A Lysine Among Tyrosines: What a FabZ Strand Surface Asks of a Nanobody

The feature that stands out on this surface is a lysine on a β-strand, with a tyrosine two positions before it and another two positions after. Its positive charge sits in a mostly aromatic neighborhood, so a binder has to deal with both characters at once. The target is a 3-hydroxyacyl-ACP dehydratase of the FabZ family from Lachnospira multipara, an enzyme family that works in bacterial fatty acid synthesis. The binder is a nanobody, a single antibody domain that makes most of its contacts through three loops, CDR1, CDR2 and CDR3. Everything below is computed: the structures are models and the outcomes are predictions drawn from them, with nothing measured in a laboratory.

Target sequence: MKKNEDGFLYLNKEDIYEYLKNRPPLLMINEAYVKPGEIATSKRVLKEDEWFFKCHFPGNPMMPGVLQQEALFNTAALAIKTIDGNKDKTTNISAISKVKYRRHILPNEEIYIKTYVEKFRRGLGFMKGEIYVATELCMDAEFILVVLDDVISL

Starting nanobody: QVQLVESGGGLVQAGGSLRLSCAASGRTASIDADGWFRQAPGKEREFVAVVRNLFGSPDYAHSVKGRFTISRDNAKNTVYLQMNSLKPEDTAVYYCAVRLWGHSYGDFDYWGQGTQVTVSS

Predicted structure:
């Protein structure tokens, strides 16, 4: 895991497994660039044979909105867990708000996931996230990530 | 703030090539994506190409795929559009644009003033 000149770490699948407890089939990402405490971004090609396209929906496949949310959460958690001292801490999502689904995400499309730490204080991460296909914004949300270890120890 | 200046436009015969450049200045470390768009007279501005700073993976409009190549020189803060096998339908004003990290909500944050490309038959 190497940091580039702009302070971004590249995480491959094995690196992600070290930071996140999430696993397939509900782990939605397999690579990321992360600026600890600030930004995390990921990309993924959605193959035609992804498990969720078979059931959502037969004859009219599209990525479920809840899995779009999960992709944001996986990516954003890396921005928090890569902060020095946070790697082994437990993180949860406590709230999601202002969710907008603007465009269906379809088989064979490549999604680009952007998440930002607007503020991180006392174990609370106030996060924003966006999912793109090419230049089109498909989905965006605000959410709160909680570092349980920090808030419990008050 | 980011300022963008396009160059490299001009008149070329069908089948020819041009390379457009977009030099960025100002707070360029915040750039997430660089894009090229074009607008023909009487038409809406349309997407041409995009490249992301970190992943480097380009995307193209269907109409230019295989003919156009977007690339970025980070040392010069410059993005290029190599246009090959040009057709009269490619005639337009070409704009570069950048999207910053943060809350762009799909919008590109800064735009150049444009450079004319004219492809004669």
């Amino acid at each position: 895991m190497k940091k580039n000149e702009d302070g971004f770490l590249y995480l491959n699948k094995e690196d992600i497994y070290e930071y996140l407890k999430n696993r397939p089939p509900l782990l939605m990402i397999n690579e990321a660039y992360v600026k600890p405490g600030e930004i995390a971004t990921s990309k993924r090609v959605l193959k035609e044979d992804e498990w969720f396209f078979k059931c959502h929906f037969p004859g009219n496949p599209m990525m479920p909105g809840v899995l779009q949310q999960e992709a944001l959460f996986n990516t954003a958690a890396l921005a928090i867990k890569t902060i020095d001292g946070n790697k082994d801490k437990t993180t949860n999502i406590s709230a999601i708000s202002k969710v907008k689904y603007r465009r269906h995400i379809l088989p064979n499309e490549e999604i680009y996931i952007k998440t930002y730490v607007e503020k991180f204080r006392r174990g609370l991460g106030f996060m924003k996230g966006e999912i793109y296909v090419a230049t089109e914004l498909c989905m965006d949300a605000e959410f709160i990530l909680v570092v349980l270890d920090d808030v419990i120890s008050l | 703030q980011v300022q963008l200046v396009e160059s490299g436009g001009g008149l070329v015969q069908a089948g020819g090539s041009l390379r457009l450049s977009c030099a960025a200045s100002g707070r360029t470390a915040s750039i997430d994506a660089d894009g090229w768009f074009r607008q023909a007279p009487g038409k809406e501005r349309e997407f041409v190409a995009v490249v992301r700073n970190l992943f480097g993976s380009p995307d193209y409009a269907h109409s230019v795929k295989g003919r156009f190549t977007i690339s970025r020189d980070n040392a010069k803060n410059t993005v290029y559009l190599q246009m090959n096998s040009l057709k009269p339908e490619d005639t337009a004003v070409y704009y570069c644009a950048v999207r910053l990290w943060g809350h762009s909500y799909g919008d590109f944050d800064y735009w150049g003033q444009g450079t004319q490309v004219t492809v004669s038959s």

Residues are counted straight along each chain as shown, not by an antibody numbering scheme. The lysine is the target's Lys114, and its neighbors are the target's Tyr112 and Tyr116. In the starting model, the binder's Asp32 in CDR1 formed a salt bridge with Lys114. Phe55 in CDR2 sat in a broad patch that included the target's Tyr33, Thr41 and Tyr112, while Trp101 in CDR3 covered Phe8, Ile39, Thr41 and Lys114. Each design below carried two swaps and was compared with the current lead, which at first was this starting nanobody.

The first design put lysine in place of Arg52 in CDR2 and phenylalanine in place of Leu100 in CDR3. It was predicted to bind far worse, and the starting nanobody stayed in the lead. Arg52 had rested against the target's Tyr112, while Leu100 only grazed Lys114. Lysine keeps arginine's charge but not its broad, flat end group, which may make it a poorer partner for a tyrosine. The model did not settle on a dependable arrangement for the new pair, so their contacts can't be read.

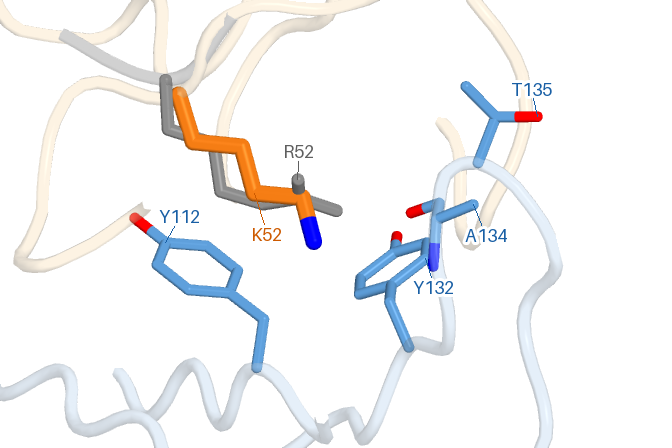
Lysine in place of the binder's Arg52, with the new side chain in orange laid onto the earlier pose, the old one in gray, and the target's Tyr112, Tyr132, Ala134 and Thr135 in blue. Each close-up shows one of several predicted models, with close polar atoms joined by dashes; some don't hold up in repeat predictions, and the text doesn't count them.

Next came asparagine in place of Trp101 and serine in place of Phe108, both in CDR3. Predicted affinity fell, and the lead did not change. Asparagine kept only the contact with the target's Ile39. Phe108 had lain against the target's Thr135, and serine found no lasting partner there, although the binder's Phe37 moved into contact with that threonine. Arg99 also lost its hydrogen bond to the backbone of Thr135. Serine is small and polar, so it probably could not replace the phenylalanine's contact, but the share owed to each swap is unknown.

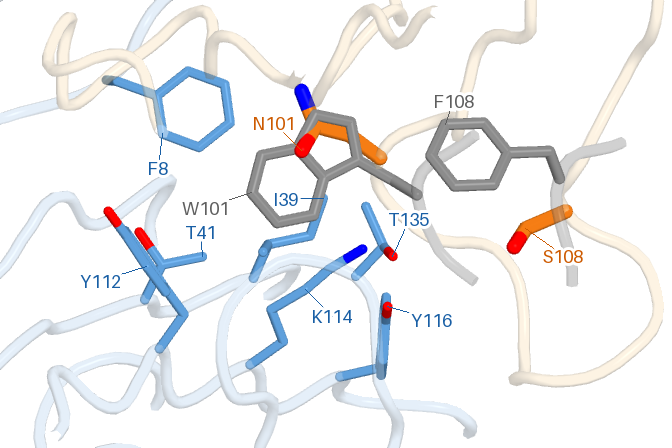
Asparagine in place of Trp101 and serine in place of Phe108, near the target's Phe8, Ile39, Thr41, Tyr112, Lys114, Tyr116 and Thr135.

Another design paired asparagine in place of Leu54, in CDR2, with phenylalanine in place of Gly102, in CDR3. It ranked far lower than the current lead, which was kept. Leu54 had nestled against the target's Phe8 and Tyr33, and the backbone of Gly102 had hydrogen-bonded to Tyr116. No trustworthy interface emerged from the model. A large ring where glycine had no side chain may have crowded the site, though the asparagine could equally have been at fault.

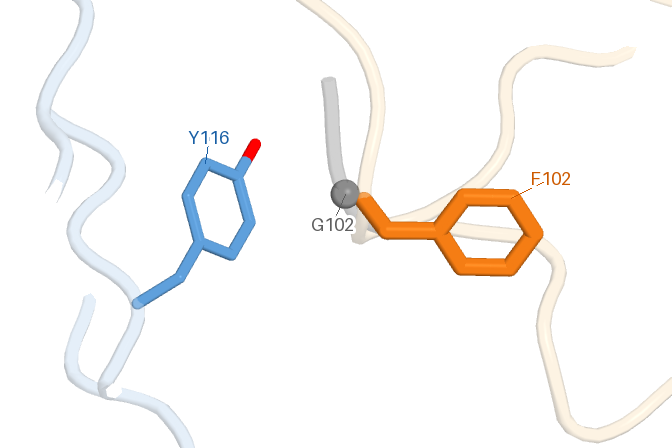
Phenylalanine in place of the binder's Gly102, laid onto the earlier pose beside the target's Tyr116.

Leu54 changed again in the design that followed, with isoleucine in its place and aspartate in place of His103 in CDR3. This one came out far behind in the prediction, leaving the starting nanobody as the lead. Isoleucine is as oily as leucine and about the same size, so polarity can't explain a loss at this position. His103 had no steady contact with the target to lose. With the modelled interface again uncertain, the contacts give no clear reason.

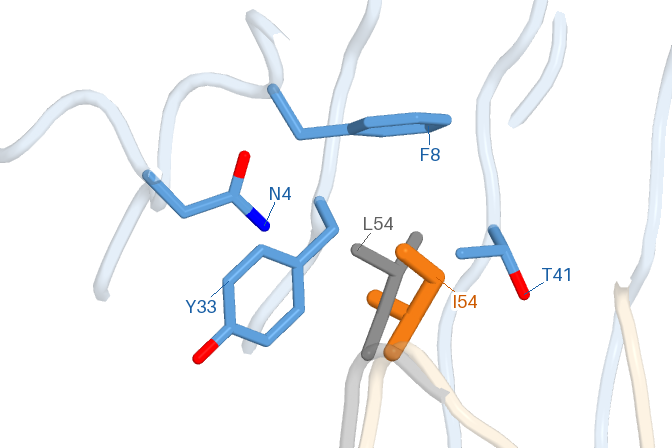
Isoleucine in place of the binder's Leu54, near the target's Asn4, Phe8, Tyr33 and Thr41.

Valine then took the place of Leu54, together with glycine in place of Asp59, also in CDR2. The pair was expected to be a much weaker binder, and the lead held. Valine is smaller than leucine and may have filled less of the space by the target's Phe8 and Tyr33. Asp59 had mixed surroundings: it touched the target's Ala134 but also lay near Glu110, which carries the same negative charge. Removing that charge brought no predicted gain overall, and the model was too unsure to show why.

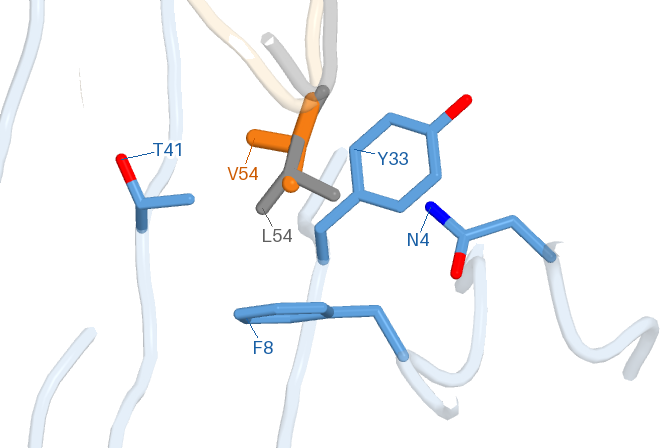
Valine in place of the binder's Leu54, near the target's Asn4, Phe8, Tyr33 and Thr41.

In another CDR2 pair, leucine stood in place of Phe55 and glutamate in place of Asp59. Predicted affinity dropped sharply, so nothing was carried forward. Phe55 had the widest reach of any binder side chain, touching the target's Glu31, Ala32, Tyr33, Thr41, Ser42, Lys43 and Tyr112. Leucine is oily but smaller and not aromatic, which may suit such a wide patch less well. Glutamate kept the negative charge of Asp59, and its own effect can't be separated.

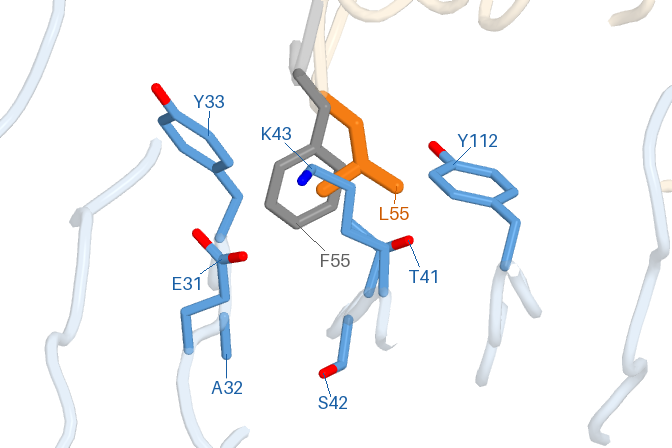
Leucine in place of the binder's Phe55, laid onto the earlier pose, with the target's Glu31, Ala32, Tyr33, Thr41, Ser42, Lys43 and Tyr112.

The next design had phenylalanine in place of Leu54 and glutamine in place of Asp59. It was predicted to bind far worse than the current lead, which remained the starting nanobody. An aromatic ring might seem at home beside the target's Phe8 and Tyr33, but it is bulkier than leucine and may not have fitted. Glutamine removed the negative charge near Glu110 without any visible rescue. Here too, the model offered no reliable view of the new contacts.

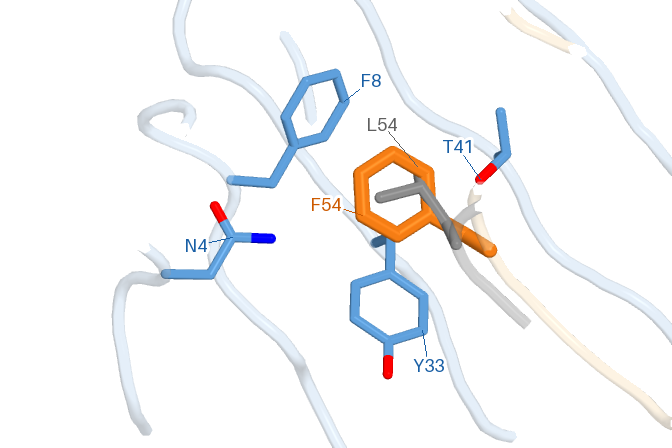
Phenylalanine in place of the binder's Leu54, near the target's Asn4, Phe8, Tyr33 and Thr41.

Tryptophan in place of Arg52 was then combined with isoleucine in place of Trp101. The design ranked about level with the current lead and did not replace it. Tryptophan at position 52 touched Lys114 and Tyr132 of the target as well as Tyr112, and the binder's Ser57 gained contact with Lys43. Against that, isoleucine at 101 kept only Ile39, and Arg99 lost its hydrogen bond to the backbone of Thr135. The large aromatic side chain at 52 may have made up for what was lost in CDR3.

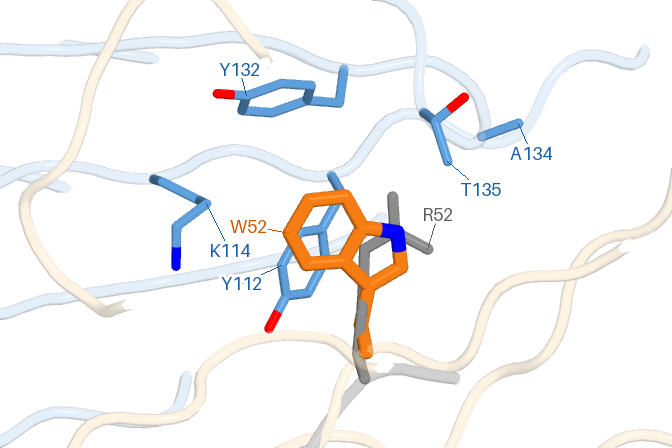
Tryptophan in place of the binder's Arg52, near the target's Tyr112, Lys114, Tyr132, Ala134 and Thr135.

Valine in place of Ala33, in CDR1, and threonine in place of Ser57, in CDR2, made up the following design. It came out ahead in the prediction and became the current lead, so both swaps were carried forward. The contacts hardly account for this. Position 33 had no steady contact with the target before or after, and position 57 still only brushed the target's Lys43 and Glu110. Both new side chains are slightly larger, but the model does not show how that would help, or which swap mattered.

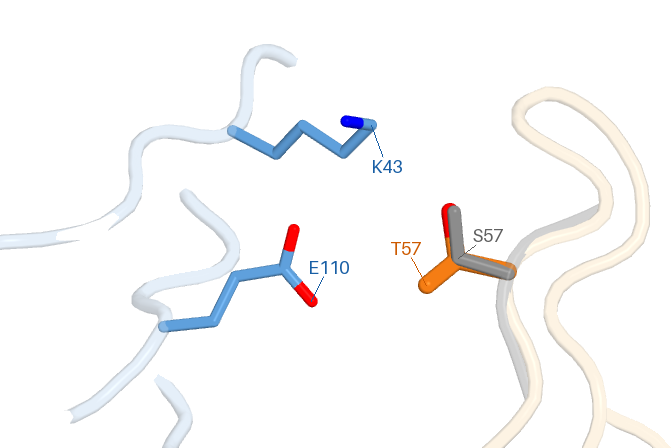
Threonine in place of the binder's Ser57, near the target's Lys43 and Glu110.

On this new lead, histidine took the place of Trp101 and proline the place of Ser104, both in CDR3. The result was expected to be a weaker binder, and the lead stayed put. Histidine held on to the target's Phe8 and Ile39 but gave up tryptophan's contacts with Thr41, Lys114 and Tyr116. Proline touched Tyr116 and Lys128, where the serine had only skimmed Glu130 and Tyr132. Arg99 also lost its hydrogen bond to the backbone of Thr135. The contacts don't show which swap was responsible.

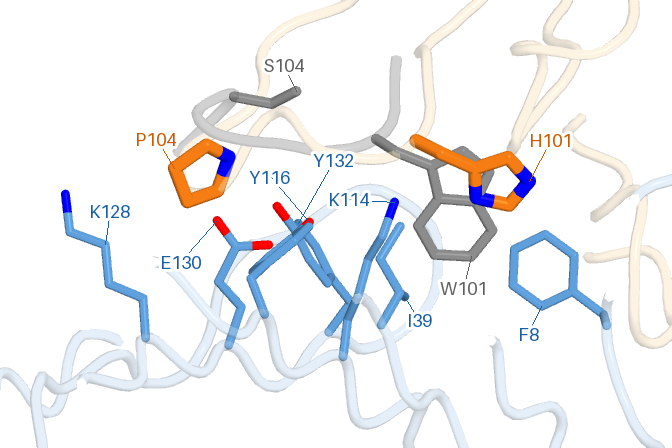
Histidine in place of Trp101 and proline in place of Ser104, near the target's Phe8, Ile39, Lys114, Tyr116, Lys128, Glu130 and Tyr132.

Serine in place of Asp32 and aspartate in place of Phe55 came next. Predicted affinity fell steeply, and the lead was unchanged. Asp32 had supplied the negative charge opposite the target's Lys114, and serine has no charge to offer. At position 55, a small charged side chain replaced a large aromatic one in a patch that includes the target's Glu31, also negative. Either loss could plausibly hurt, but the model gave no firm picture of the result.

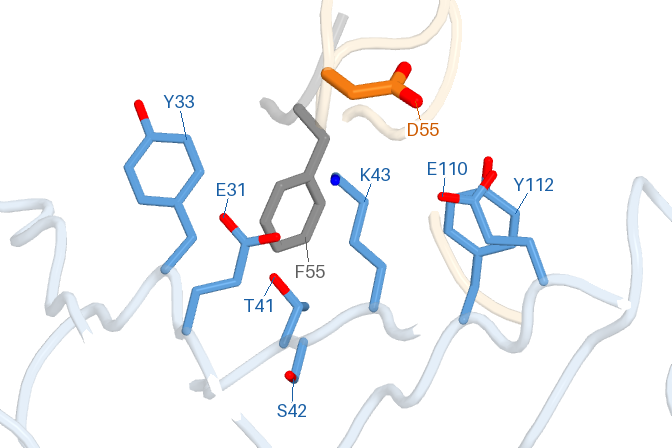
Aspartate in place of the binder's Phe55, near the target's Glu31, Tyr33, Thr41, Ser42, Lys43, Glu110 and Tyr112.

Two CDR3 swaps followed: serine in place of His103 and proline in place of Gly106. The design ranked lower than the current lead and was set aside. Gly106 had hydrogen-bonded through its backbone to the target's Tyr132, and proline kept no steady contact. Nearby, Arg99 lost its contacts with Tyr132 and Thr135, and Tyr105 lost its backbone hydrogen bond to Glu130. Proline's extra bulk may have disturbed this stretch, while the serine merely grazed Tyr116.

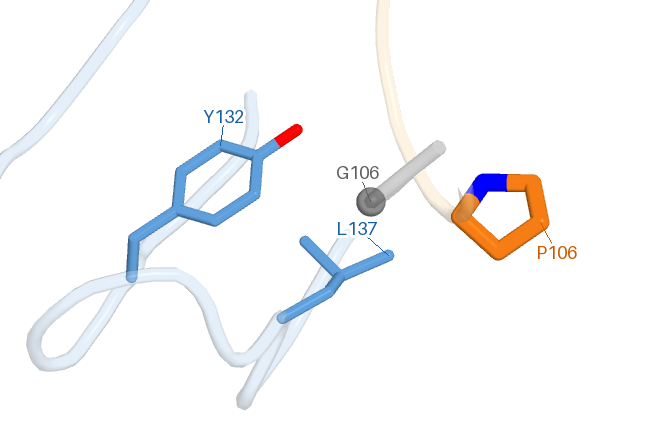
Proline in place of the binder's Gly106, near the target's Tyr132 and Leu137.

Threonine then stood in place of Arg99, and arginine in place of Tyr105. This design was predicted to bind worse, so the lead was kept. Threonine lost both the contact with the target's Tyr132 and the hydrogen bond to the backbone of Thr135. Arginine at 105 formed a salt bridge with the target's Glu130, but it also came close to Arg102 and Lys128, which share its positive charge. That repulsion may have offset the new bridge.

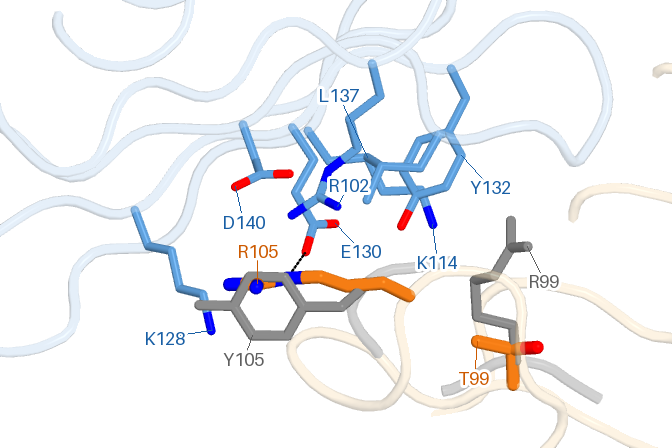
Arginine in place of Tyr105 and threonine in place of Arg99, near the target's Arg102, Lys114, Lys128, Glu130, Tyr132, Leu137 and Asp140.

Lysine in place of Arg99 was next paired with phenylalanine in place of Trp101. It came out far behind the current lead, which did not change. Lysine kept the positive charge but only skimmed the target's Tyr132 and no longer bonded to the backbone of Thr135. Phenylalanine stayed against Phe8 and Ile39, without tryptophan's wider contacts. The backbone hydrogen bond from Gly106 to Tyr132 vanished too. These losses point the same way, but they don't fully explain so large a drop.

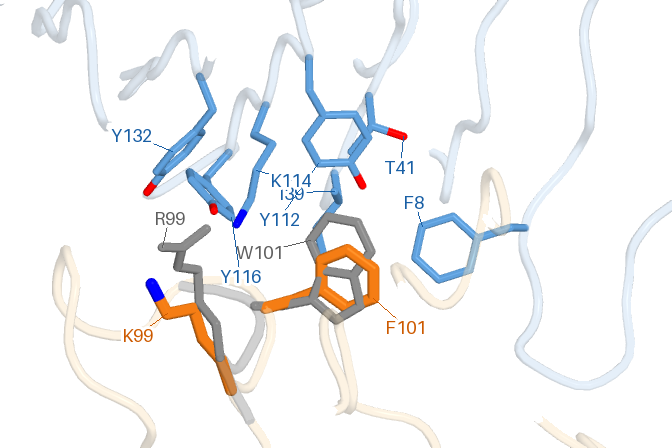
Phenylalanine in place of Trp101 and lysine in place of Arg99, near the target's Phe8, Ile39, Thr41, Tyr112, Lys114, Tyr116 and Tyr132.

Lysine appeared again in place of Arg99, this time with aspartate in place of Gly102. Predicted affinity fell, and the lead stood. Lysine now hydrogen-bonded to the target's Tyr132, yet the bond to the backbone of Thr135 was still missing. Aspartate only grazed Lys114 and Tyr116, in place of glycine's backbone hydrogen bond to Tyr116. Trp101 gained a backbone hydrogen bond to Lys114 while its side chain let go of Thr41 and Lys114. A side chain where glycine had none may have shifted the loop.

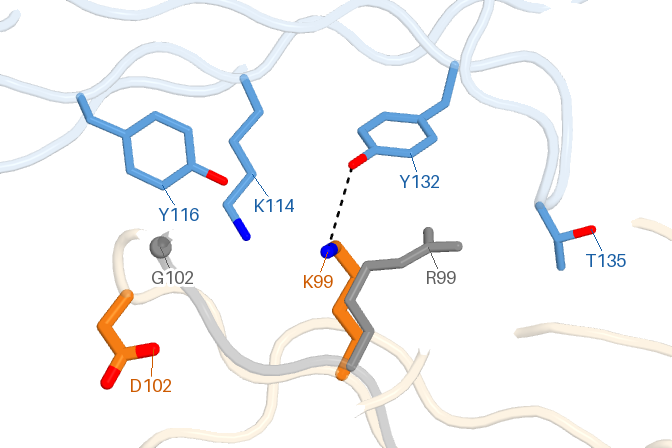
Lysine in place of Arg99 and aspartate in place of Gly102, near the target's Lys114, Tyr116, Tyr132 and Thr135.

Threonine in place of Pro58, in CDR2, was joined by histidine in place of Trp101. The design was predicted to bind better and became the current lead, with both swaps kept. Histidine again touched only the target's Phe8 and Ile39, and position 58 made no steady contact before or after. What changed was nearby: the binder's Arg52 and Thr57 each gained a hydrogen bond to the target's Tyr112. These polar contacts may have outweighed the packing given up by tryptophan, though neither swap was tested alone.

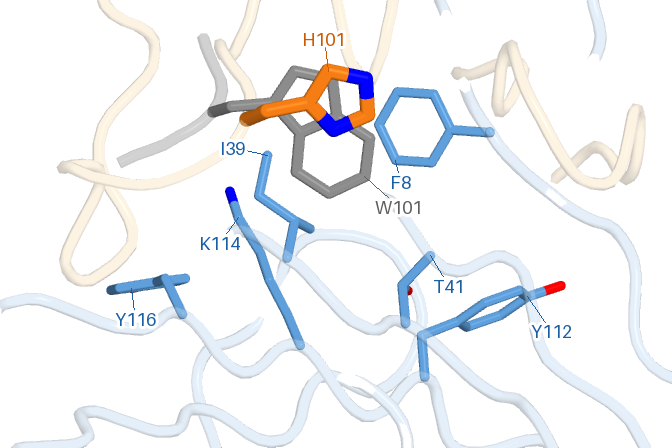
Histidine in place of the binder's Trp101, near the target's Phe8, Ile39, Thr41, Tyr112, Lys114 and Tyr116.

That design finished as the overall best. It differs from the starting nanobody by valine at 33, threonine at 57 and 58, and histidine at 101, and it is predicted to bind far better than the start.

Best design: QVQLVESGGGLVQAGGSLRLSCAASGRTASIDVDGWFRQAPGKEREFVAVVRNLFGTTDYAHSVKGRFTISRDNAKNTVYLQMNSLKPEDTAVYYCAVRLHGHSYGDFDYWGQGTQVTVSS

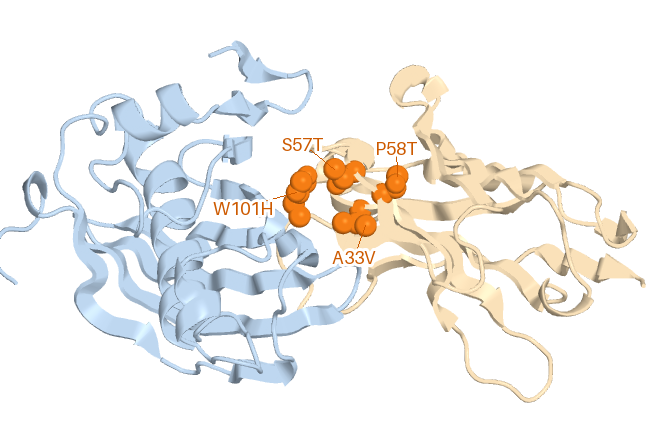
The whole complex of the best design, with the target in pale blue, the nanobody in pale orange, and the side chains that differ from the start as orange spheres.

Taken together, the predictions favor a binder that meets this target with a negative charge for Lys114, a large aromatic side chain in the neighboring patch, and a well-kept CDR3 loop. Asp32 fills the first role, and the one design without it fell far behind, though Phe55 changed too. Phe55 fills the second: both leucine and aspartate there came with large predicted losses. Leu54, set against the target's Phe8 and Tyr33, looks just as hard to replace. Asparagine, isoleucine, valine and phenylalanine all accompanied steep drops, always alongside another swap.

The target's Tyr112 seems to welcome a broad or hydrogen-bonding partner. Arginine at 52 served well, tryptophan roughly held level in its pairing, and lysine came with a large loss. Threonine at 57 is also favored, since it reached Tyr112 in the best design.

In CDR3, the predictions favor arginine at 99, tyrosine at 105, and glycine at 102 and 106, where added side chains always accompanied losses. Position 101 is less settled. Histidine appeared in both a weaker and a stronger design, so its value seems to depend on its companions, while asparagine and phenylalanine appeared only in weaker ones. What to avoid is clearer: extra positive charge near the target's Arg102 and Lys128, bulk in place of the CDR3 glycines, and small or charged side chains where Phe55 sits.